# Fitting an antibody to a charged, partly greasy surface

Charged side chains are comfortable in water, and a binder that buries them must replace the hydrogen bonds they lose. Nonpolar side chains instead favor a close, dry fit. This site mixed both kinds, on the N-terminal loop and nearby helices of a putative pterin-4-alpha-carbinolamine dehydratase from Modestobacter. All structures and binding effects here were predicted by computer, not measured at the bench.

Target: MARRILLNPDELSDALEELPEWAGDVHGIHRRVKGIDFRSAARCVTALADVAEELDHHPDVEISYGNLTVHLITHSVDGVTELDVEFARRADVHLDDAGETA

Starting antibody Fv: VH: EVQLLESGGGLVQPGGSLRLSCAASGFTFDDSYMTWVRQAPGKGLEWVSSINDKGDLIYYADSVKGRFTISRDNSKNTLYLQMNSLRAEDTAVYYCAKDNIDDDDDDALDLWGRGTLVTVSS VL: DIQMTQSPSSLSASVGDRVTITCRASQSSSRYFNWYQQKPGKAPKLLIYAASSLQSGVPSRFSGSGSGTDFTLTISSLQPEDFATYYCQQILYQQYTFGQGTKLEIK

The two are predicted to dock like this:
């Protein structure tokens, strides 16, 4: 069970070593899938909705010009937490699949 | 019966290595964060390291980072601490403790083992 | 970095006394503040979590209060079994920090 406790920069850096497609800092992390058509991006966002419901934690999502971008921050504590890292791990399954079809 | 039991302590020379184990019983180990806390003789408590339920989020005190490695084997209900490059300052009783992370996201060490003594001396 | 300072470092008191131990954190934590009791030769025992919540099985004479950087453990009527060392503890940025301890001795 992931905690809503802030990560400091070193803790986040360690976590991101296992999330090579994610970038950012303690104020937010993101992953961008390039070259994805709109329908594939929409399906991916639908799959991410299941993750969001399981974790009771919701990303900010952008679909624009053949790109899908997922942004993560825990707004209640104004920073990146374990919960954001857990979301990213689960999201990678779906984001990897979407990238393959693009 | 809910308990934690540390083992693997002993006498070791500076620069040496030692591996501590903590056997858990009576609770669902793979739902719990686990923590090592140490106490030098006659001194206070010092946090050493914590590991989440899956073993994929790991945190260390600055004093041990790069020398100690926390790990867990959920199939054996066992927590580990691999201690390398030991120093005299590492001499302490090492306690295994369970984090209680329930519905309210409480982070407190609600179950402790009886500890295992590590002595680093030439 | 994160530091916890307890006051007093030691205290002599009599059975029946009201005892107050304070802890000051160098940085604020609103909910991850705990108190532990440790008797000689024994492992610590959780008393108070989330600054003011009483752990199951802990007598109601123990109470915790405080927020921000200043926290207090109170024993309303000291009993013989309460002579021990008490530690405060904070969690901030996944770091656990203990105070240096307060030794409570019989007068």
């Amino acid at each position: 069970m992931a905690r809503r406790i802030l990560l400091n920069p070193d803790e986040l850096s360690d976590a991101l070593e296992e999330l090579p497609e994610w970038a950012g800092d303690v104020h937010g992390i993101h992953r961008r899938v390039k070259g994805i058509d709109f329908r594939s991006a929409a399906r991916c966002v639908t799959a991410l909705a299941d993750v969001a419901e399981e974790l009771d934690h919701h990303p900010d999502v952008e679909i624009s010009y053949g790109n899908l971008t997922v942004h993560l921050i825990t707004h209640s504590v104004d920073g990146v937490t374990e919960l954001d890292v857990e979301f990213a791990r689960r999201a990678d399954v779906h984001l990897d699949d979407a990238g393959e079809t693009a | 019966e809910v308990q934690l039991l540390e083992s693997g302590g002993g006498l070791v020379q500076p620069g040496g290595s030692l591996r501590l184990s903590c056997a858990a019983s009576g609770f669902t180990f793979d739902d719990s964060y686990m923590t090592w806390v140490r106490q030098a003789p006659g001194k206070g408590l010092e946090w050493v390291s914590s590991i989440n339920d899956k073993g994929d989020l790991i945190y260390y005190a600055d004093s041990v980072k790069g020398r100690f490695t926390i790990s867990r084997d959920n199939s054996k209900n066992t927590l580990y601490l691999q201690m390398n490059s030991l120093r005299a300052e590492d001499t302490a009783v090492y306690y295994c403790a369970k984090d209680n992370i329930d519905d309210d996201d409480d982070d407190a060490l609600d179950l402790w083992g009886r500890g295992t003594l590590v002595t680093v001396s030439s | 970095d994160i530091q916890m300072t307890q006051s007093p470092s030691s205290l002599s008191a009599s059975v029946g006394d009201r005892v107050t131990i304070t802890c000051r954190a160098s940085q604020s934590s609103s909910r991850y503040f705990n108190w532990y009791q440790q008797k000689p030769g024994k492992a610590p025992k959780l008393l108070i979590y989330a600054a003011s919540s009483l752990q199951s099985g802990v007598p109601s004479r123990f109470s915790g209060s405080g927020s921000g950087t200043d926290f207090t453990l109170t024993i309303s009527s000291l009993q013989p079994e309460d002579f021990a060392t008490y530690y405060c503890q904070q969690i901030l940025y996944q770091q656990y920090t203990f105070g240096q301890g307060t030794k409570l001795e019989i007068k």

H: and L: mark the antibody's heavy and light chains, each numbered sequentially; unprefixed residues belong to the target. Each mutant was built from and compared with the reference, the best design up to that point. The first reference was the starting antibody, which the model could not place reliably on the target.

## CDR-L3 and CDR-H2

The first mutant changed L:tyrosine 93 to leucine and L:glutamine 94 to serine, and was less likely to bind, by the model. Both CDR-L3 side chains became smaller, but with the pose uncertain before and after, no contact could explain the decline.

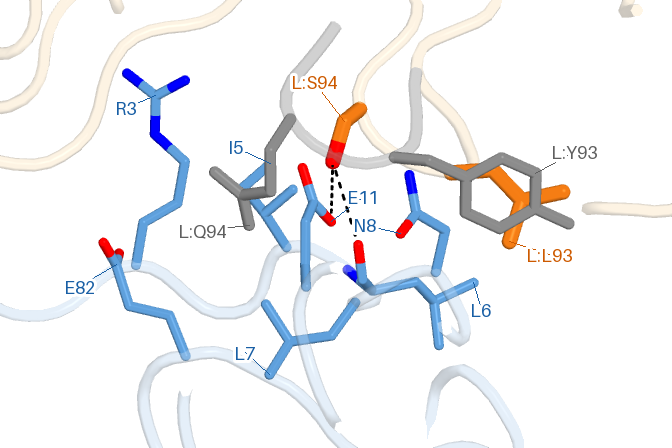
L:Tyr93 to leucine and L:Gln94 to serine are shown with target Arg3, Ile5 to Asn8, Glu11 and Glu82, with old side chains gray, new ones orange and target residues blue. Only one of the repeated predictions is pictured each time, with dashes for its possible hydrogen bonds; the description keeps to bonds found in a majority of the models.

In CDR-H2, changing H:aspartate 56 to glutamate and H:tyrosine 59 to tryptophan lowered the predicted chance of binding. The longer acid and larger ring produced no dependable pose, and their effects could not be separated.

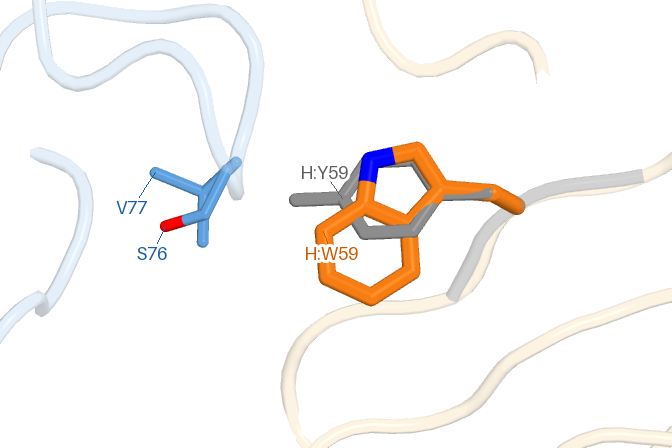
H:Tyr59 to tryptophan is shown with target Ser76 and Val77, the old binder laid onto the new pose.

H:leucine 57 to lysine, combined with L:tyrosine 93 to leucine, also made binding less likely in the model. This pair added a positive charge and removed an aromatic ring, and the antibody's placement remained unresolved.

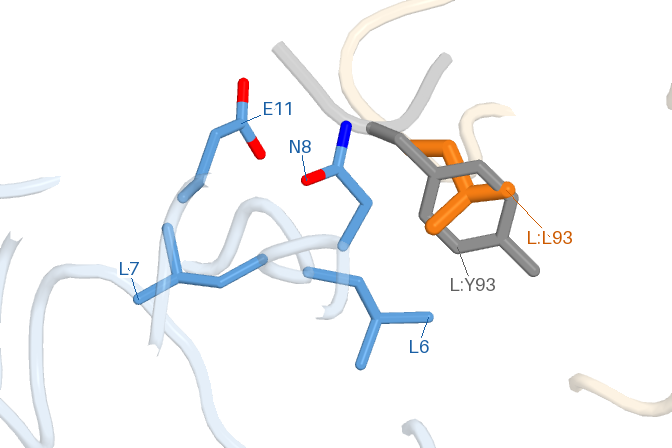
L:Tyr93 to leucine is shown with target Leu6, Leu7, Asn8 and Glu11.

With L:glutamine 94 to tryptophan alone, the model again judged binding less likely. A bulky ring here did not settle the pose, and the starting antibody remained the reference.

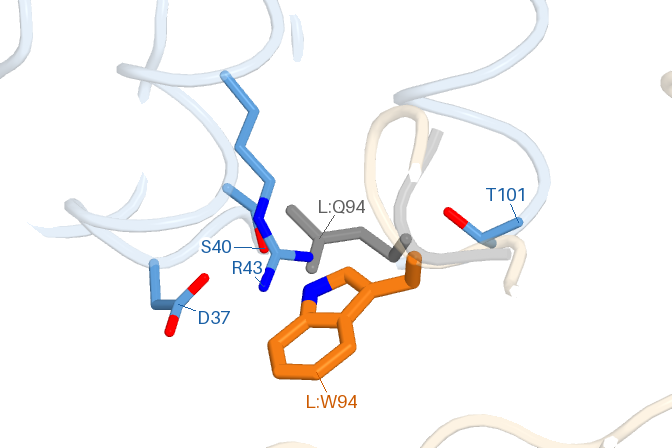
L:Gln94 to tryptophan is shown with target Asp37, Ser40, Arg43 and Thr101, the old binder laid onto the new pose.

The next mutant changed H:leucine 57 to phenylalanine and L:glutamine 94 to histidine. It was far more likely to bind, by the model, and became the reference. A well-defined pose appeared, with H:Phe57 lying against Glu82, Val85 and Arg89 on a target helix. A flat ring suits such a patch, since it can cover both a valine and the carbon stems of charged residues.

L:His94 nestled against Arg3, Ile5, Leu7, Glu11 and Glu82. It hydrogen-bonded to the backbone of Ile5, while its own backbone bonded to Glu11. This mutant alone could not show which edit mattered more.

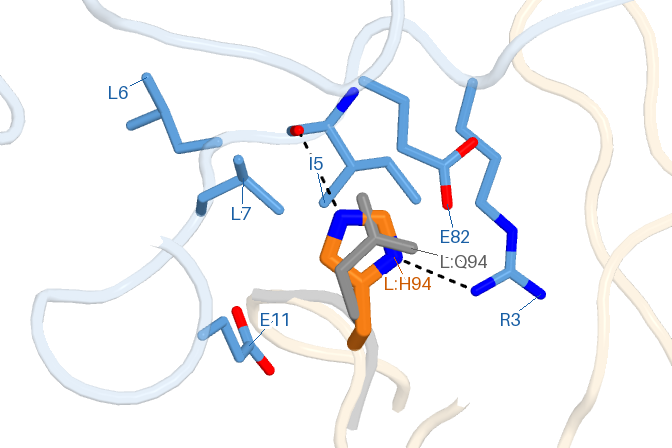
L:Gln94 to histidine is shown with target Arg3, Ile5, Leu6, Leu7, Glu11 and Glu82.

## Contacts along the target's loop and helices

Reverting L:histidine 94 to glutamine left the predicted chance of binding about the same. Glutamine gave up the packing against Arg3 and Glu82 but hydrogen-bonded to the backbones of Ile5 and Leu6, and the backbone bond to Glu11 survived. Elsewhere, H:Lys54 gained a salt bridge to Glu86. This mutant differed from the start only by H:Phe57, so the phenylalanine appeared sufficient for the earlier gain. The reference kept its histidine.

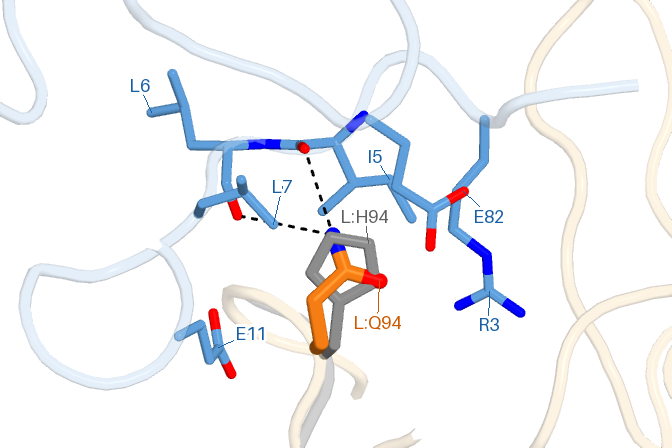
L:His94 to glutamine is shown with target Arg3, Ile5, Leu6, Leu7, Glu11 and Glu82.

Changing H:tyrosine 59 to histidine together with H:aspartate 105 to tyrosine made binding far less likely, by the model, and the pose became unreliable. H:Tyr59 had rested on Leu7 and Glu11 and hydrogen-bonded to Glu82, whereas H:Asp105, in CDR-H3, had only grazed Arg4. The shorter histidine may have failed to span the same partners, though the new tyrosine could also have interfered.

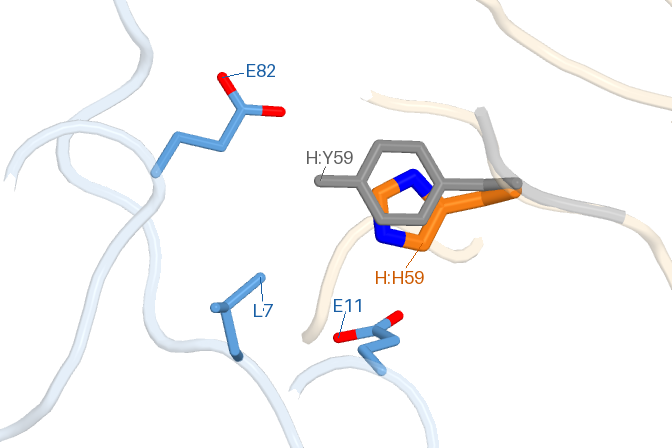
H:Tyr59 to histidine is shown with target Leu7, Glu11 and Glu82, the mutant laid onto the reference pose.

For L:histidine 94 to serine, the modelled likelihood of binding fell sharply. No trustworthy pose remained. Serine can form hydrogen bonds, but it was probably too short to fill the space and reach the target backbone as histidine and glutamine had.

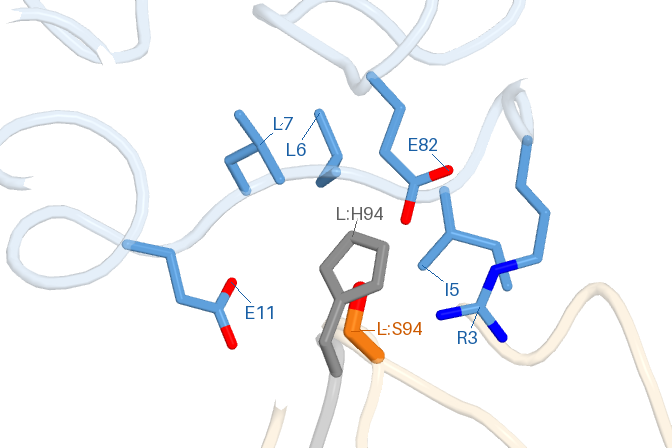
L:His94 to serine is shown with target Arg3, Ile5, Leu6, Leu7, Glu11 and Glu82.

H:phenylalanine 57 to glutamine likewise left the antibody much less likely to bind in the model. The pose was lost along with the ring that had covered Glu82, Val85 and Arg89. A flexible amide was presumably a poor substitute for that broad nonpolar face.

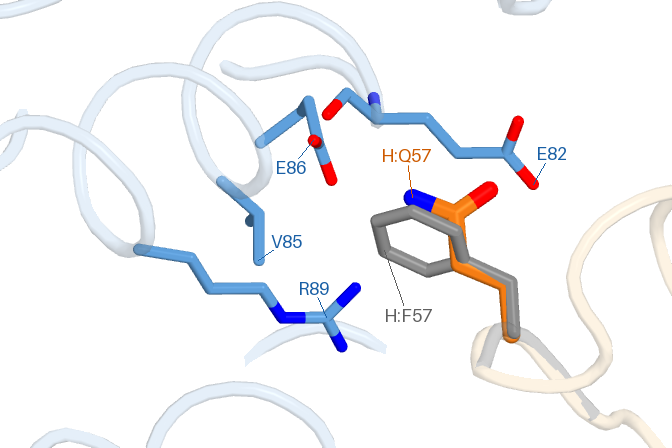
H:Phe57 to glutamine is shown with target Glu82, Val85, Glu86 and Arg89, the mutant laid onto the reference pose.

When H:phenylalanine 57 to lysine was paired with L:tyrosine 93 to leucine, predicted binding became far less likely. The edits removed both the ring on the helix and the ring that had lain against Leu6 and Asn8. Although lysine might in principle pair with Glu82, no stable placement emerged, and either edit could have been responsible.

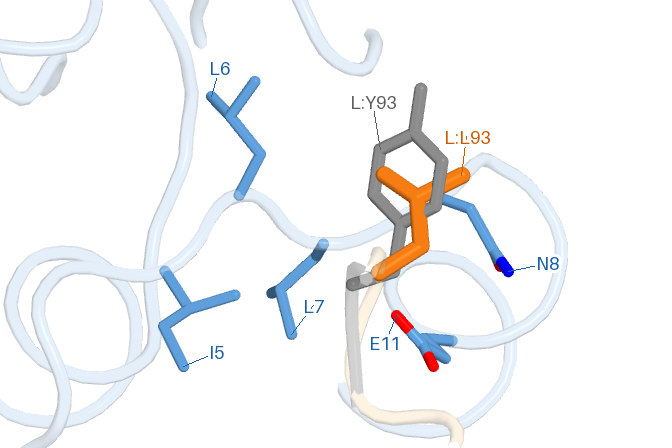
L:Tyr93 to leucine is shown with target Ile5 to Asn8 and Glu11, the mutant laid onto the reference pose.

## CDR-H1 and the neighboring loops

Changing H:tyrosine 33 to isoleucine, in CDR-H1, gave a mutant far more likely to bind, by the model, and it became the reference. The tyrosine had packed against Arg3 and Glu82 and hydrogen-bonded to Glu82 and the backbone of Met1. Isoleucine merely brushed Arg3.

Elsewhere, H:Phe57 gained contact with Ala2, and L:His94 now bonded to the backbone of Leu6. However, salt bridges from H:Asp56 to Arg89 and from H:Asp99 to Arg3 disappeared, and L:Arg31 came close to the like-charged Arg3. These contacts did not readily explain the gain. Perhaps removing the bulky ring let the target's N-terminus settle more comfortably.

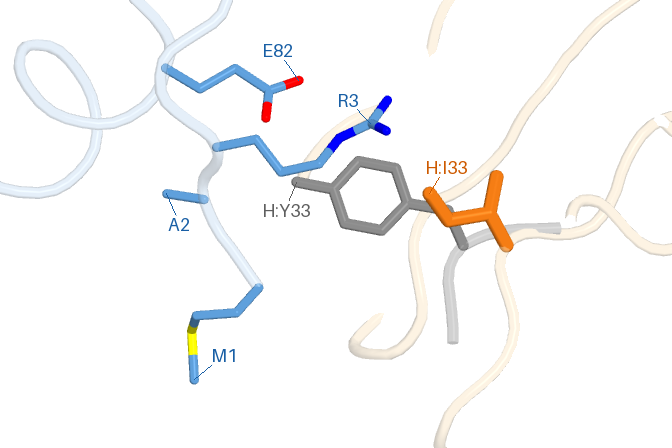
H:Tyr33 to isoleucine is shown with target Met1, Ala2, Arg3 and Glu82.

The model rated H:tyrosine 59 to glycine, together with L:glutamine 95 to phenylalanine, far less likely to bind. Glycine could not replace the tyrosine's packing on Leu7 and Glu11 or its bond to Glu82. Nor could a phenylalanine side chain supply the hydrogen bond that L:Gln95 had made to Glu11. Either loss might explain why the pose became uncertain.

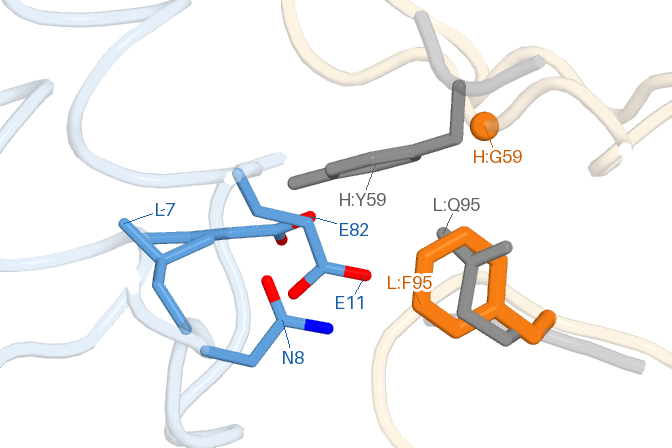
H:Tyr59 to glycine and L:Gln95 to phenylalanine are shown with target Leu7, Asn8, Glu11 and Glu82, the mutant laid onto the reference pose.

H:isoleucine 33 to methionine made binding neither clearly more nor less likely in the model. The unbranched side chain also made only glancing contact with Arg3, suggesting that exact shape mattered little. Isoleucine stayed.

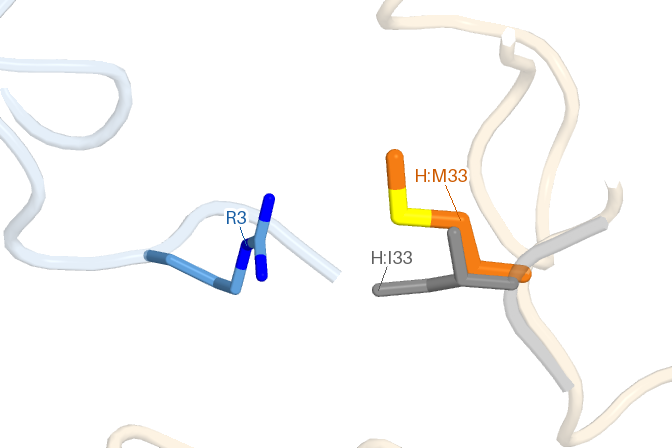
H:Ile33 to methionine is shown with target Arg3.

Reverting both H:phenylalanine 57 to leucine and L:histidine 94 to glutamine greatly reduced the predicted likelihood of binding. H:Ile33 alone could not sustain a defined pose. Since L:Gln94 had been tolerated earlier, the likelier cause was leucine covering Ala2, Glu82, Val85 and Arg89 less well than the ring, although that tolerance was seen with H:Tyr33 present.

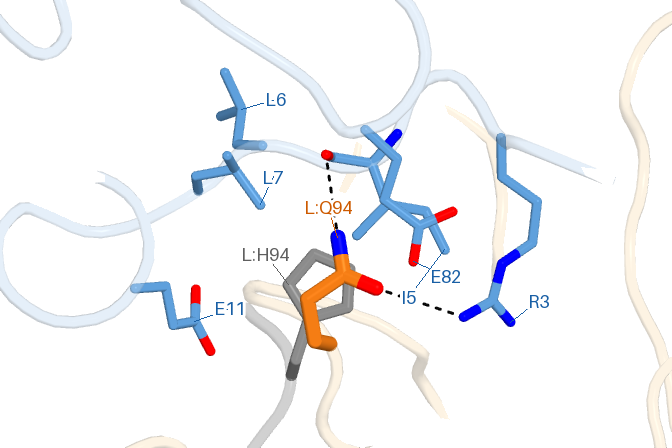
L:His94 to glutamine is shown with target Arg3, Ile5, Leu6, Leu7, Glu11 and Glu82.

With H:isoleucine 33 to glutamine, the mutant was about as likely to bind as the reference, by the model, and was not adopted. Glutamine, too, only skimmed Arg3, while H:Ile101 gained packing against that arginine and L:Arg31 no longer crowded it. Polar and nonpolar replacements thus fared alike, suggesting that the benefit at this position came from removing tyrosine.

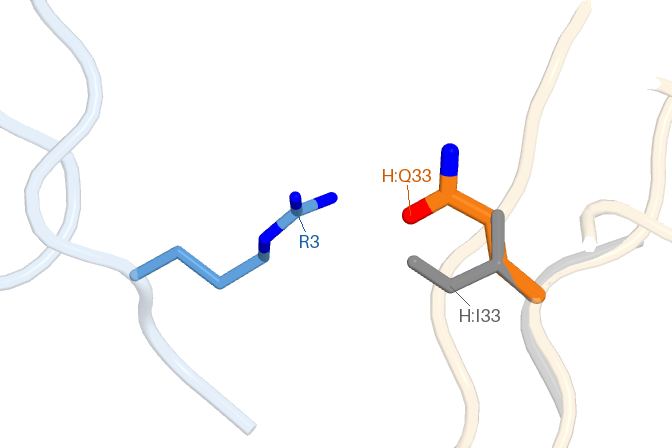
H:Ile33 to glutamine is shown with target Arg3.

## The interface as a whole

The best design carried H:Ile33, H:Phe57 and L:His94. It had a well-defined predicted interface and was far more likely to bind than the starting antibody, by the model.

Final antibody Fv: VH: EVQLLESGGGLVQPGGSLRLSCAASGFTFDDSIMTWVRQAPGKGLEWVSSINDKGDFIYYADSVKGRFTISRDNSKNTLYLQMNSLRAEDTAVYYCAKDNIDDDDDDALDLWGRGTLVTVSS VL: DIQMTQSPSSLSASVGDRVTITCRASQSSSRYFNWYQQKPGKAPKLLIYAASSLQSGVPSRFSGSGSGTDFTLTISSLQPEDFATYYCQQILYHQYTFGQGTKLEIK

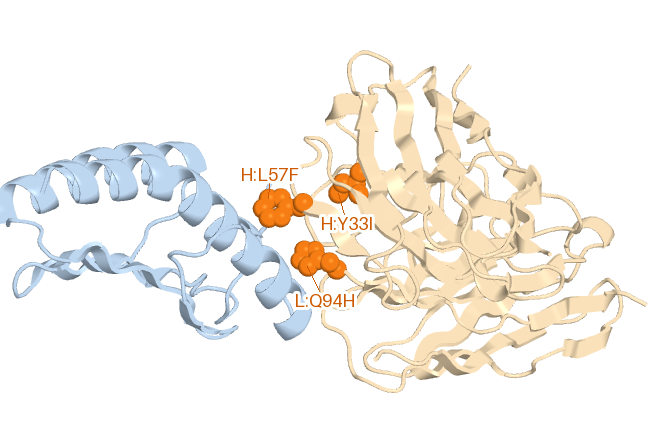
The whole final complex is shown with the target pale blue, the binder pale orange and side chains that differ from the start as orange spheres.

The predictions favored phenylalanine at H:57, covering Val85 and the adjoining Ala2, Glu82 and Arg89. At L:94 they favored a medium-sized polar side chain able to reach the loop backbone, either histidine or, in one setting, glutamine. At H:33, isoleucine, methionine and glutamine served about equally well.

H:Tyr59, L:Tyr93 and L:Gln95 appeared worth keeping for their contacts with Leu6 to Asn8, Glu11 and Glu82, though none was tested alone. Salt bridges from H:Lys65 to Asp14 and H:Asp107 to Arg3 were present but untested. The predictions argued against tyrosine at H:33, serine at L:94, and trading the ring at H:57 for a flexible polar side chain or, probably, leucine.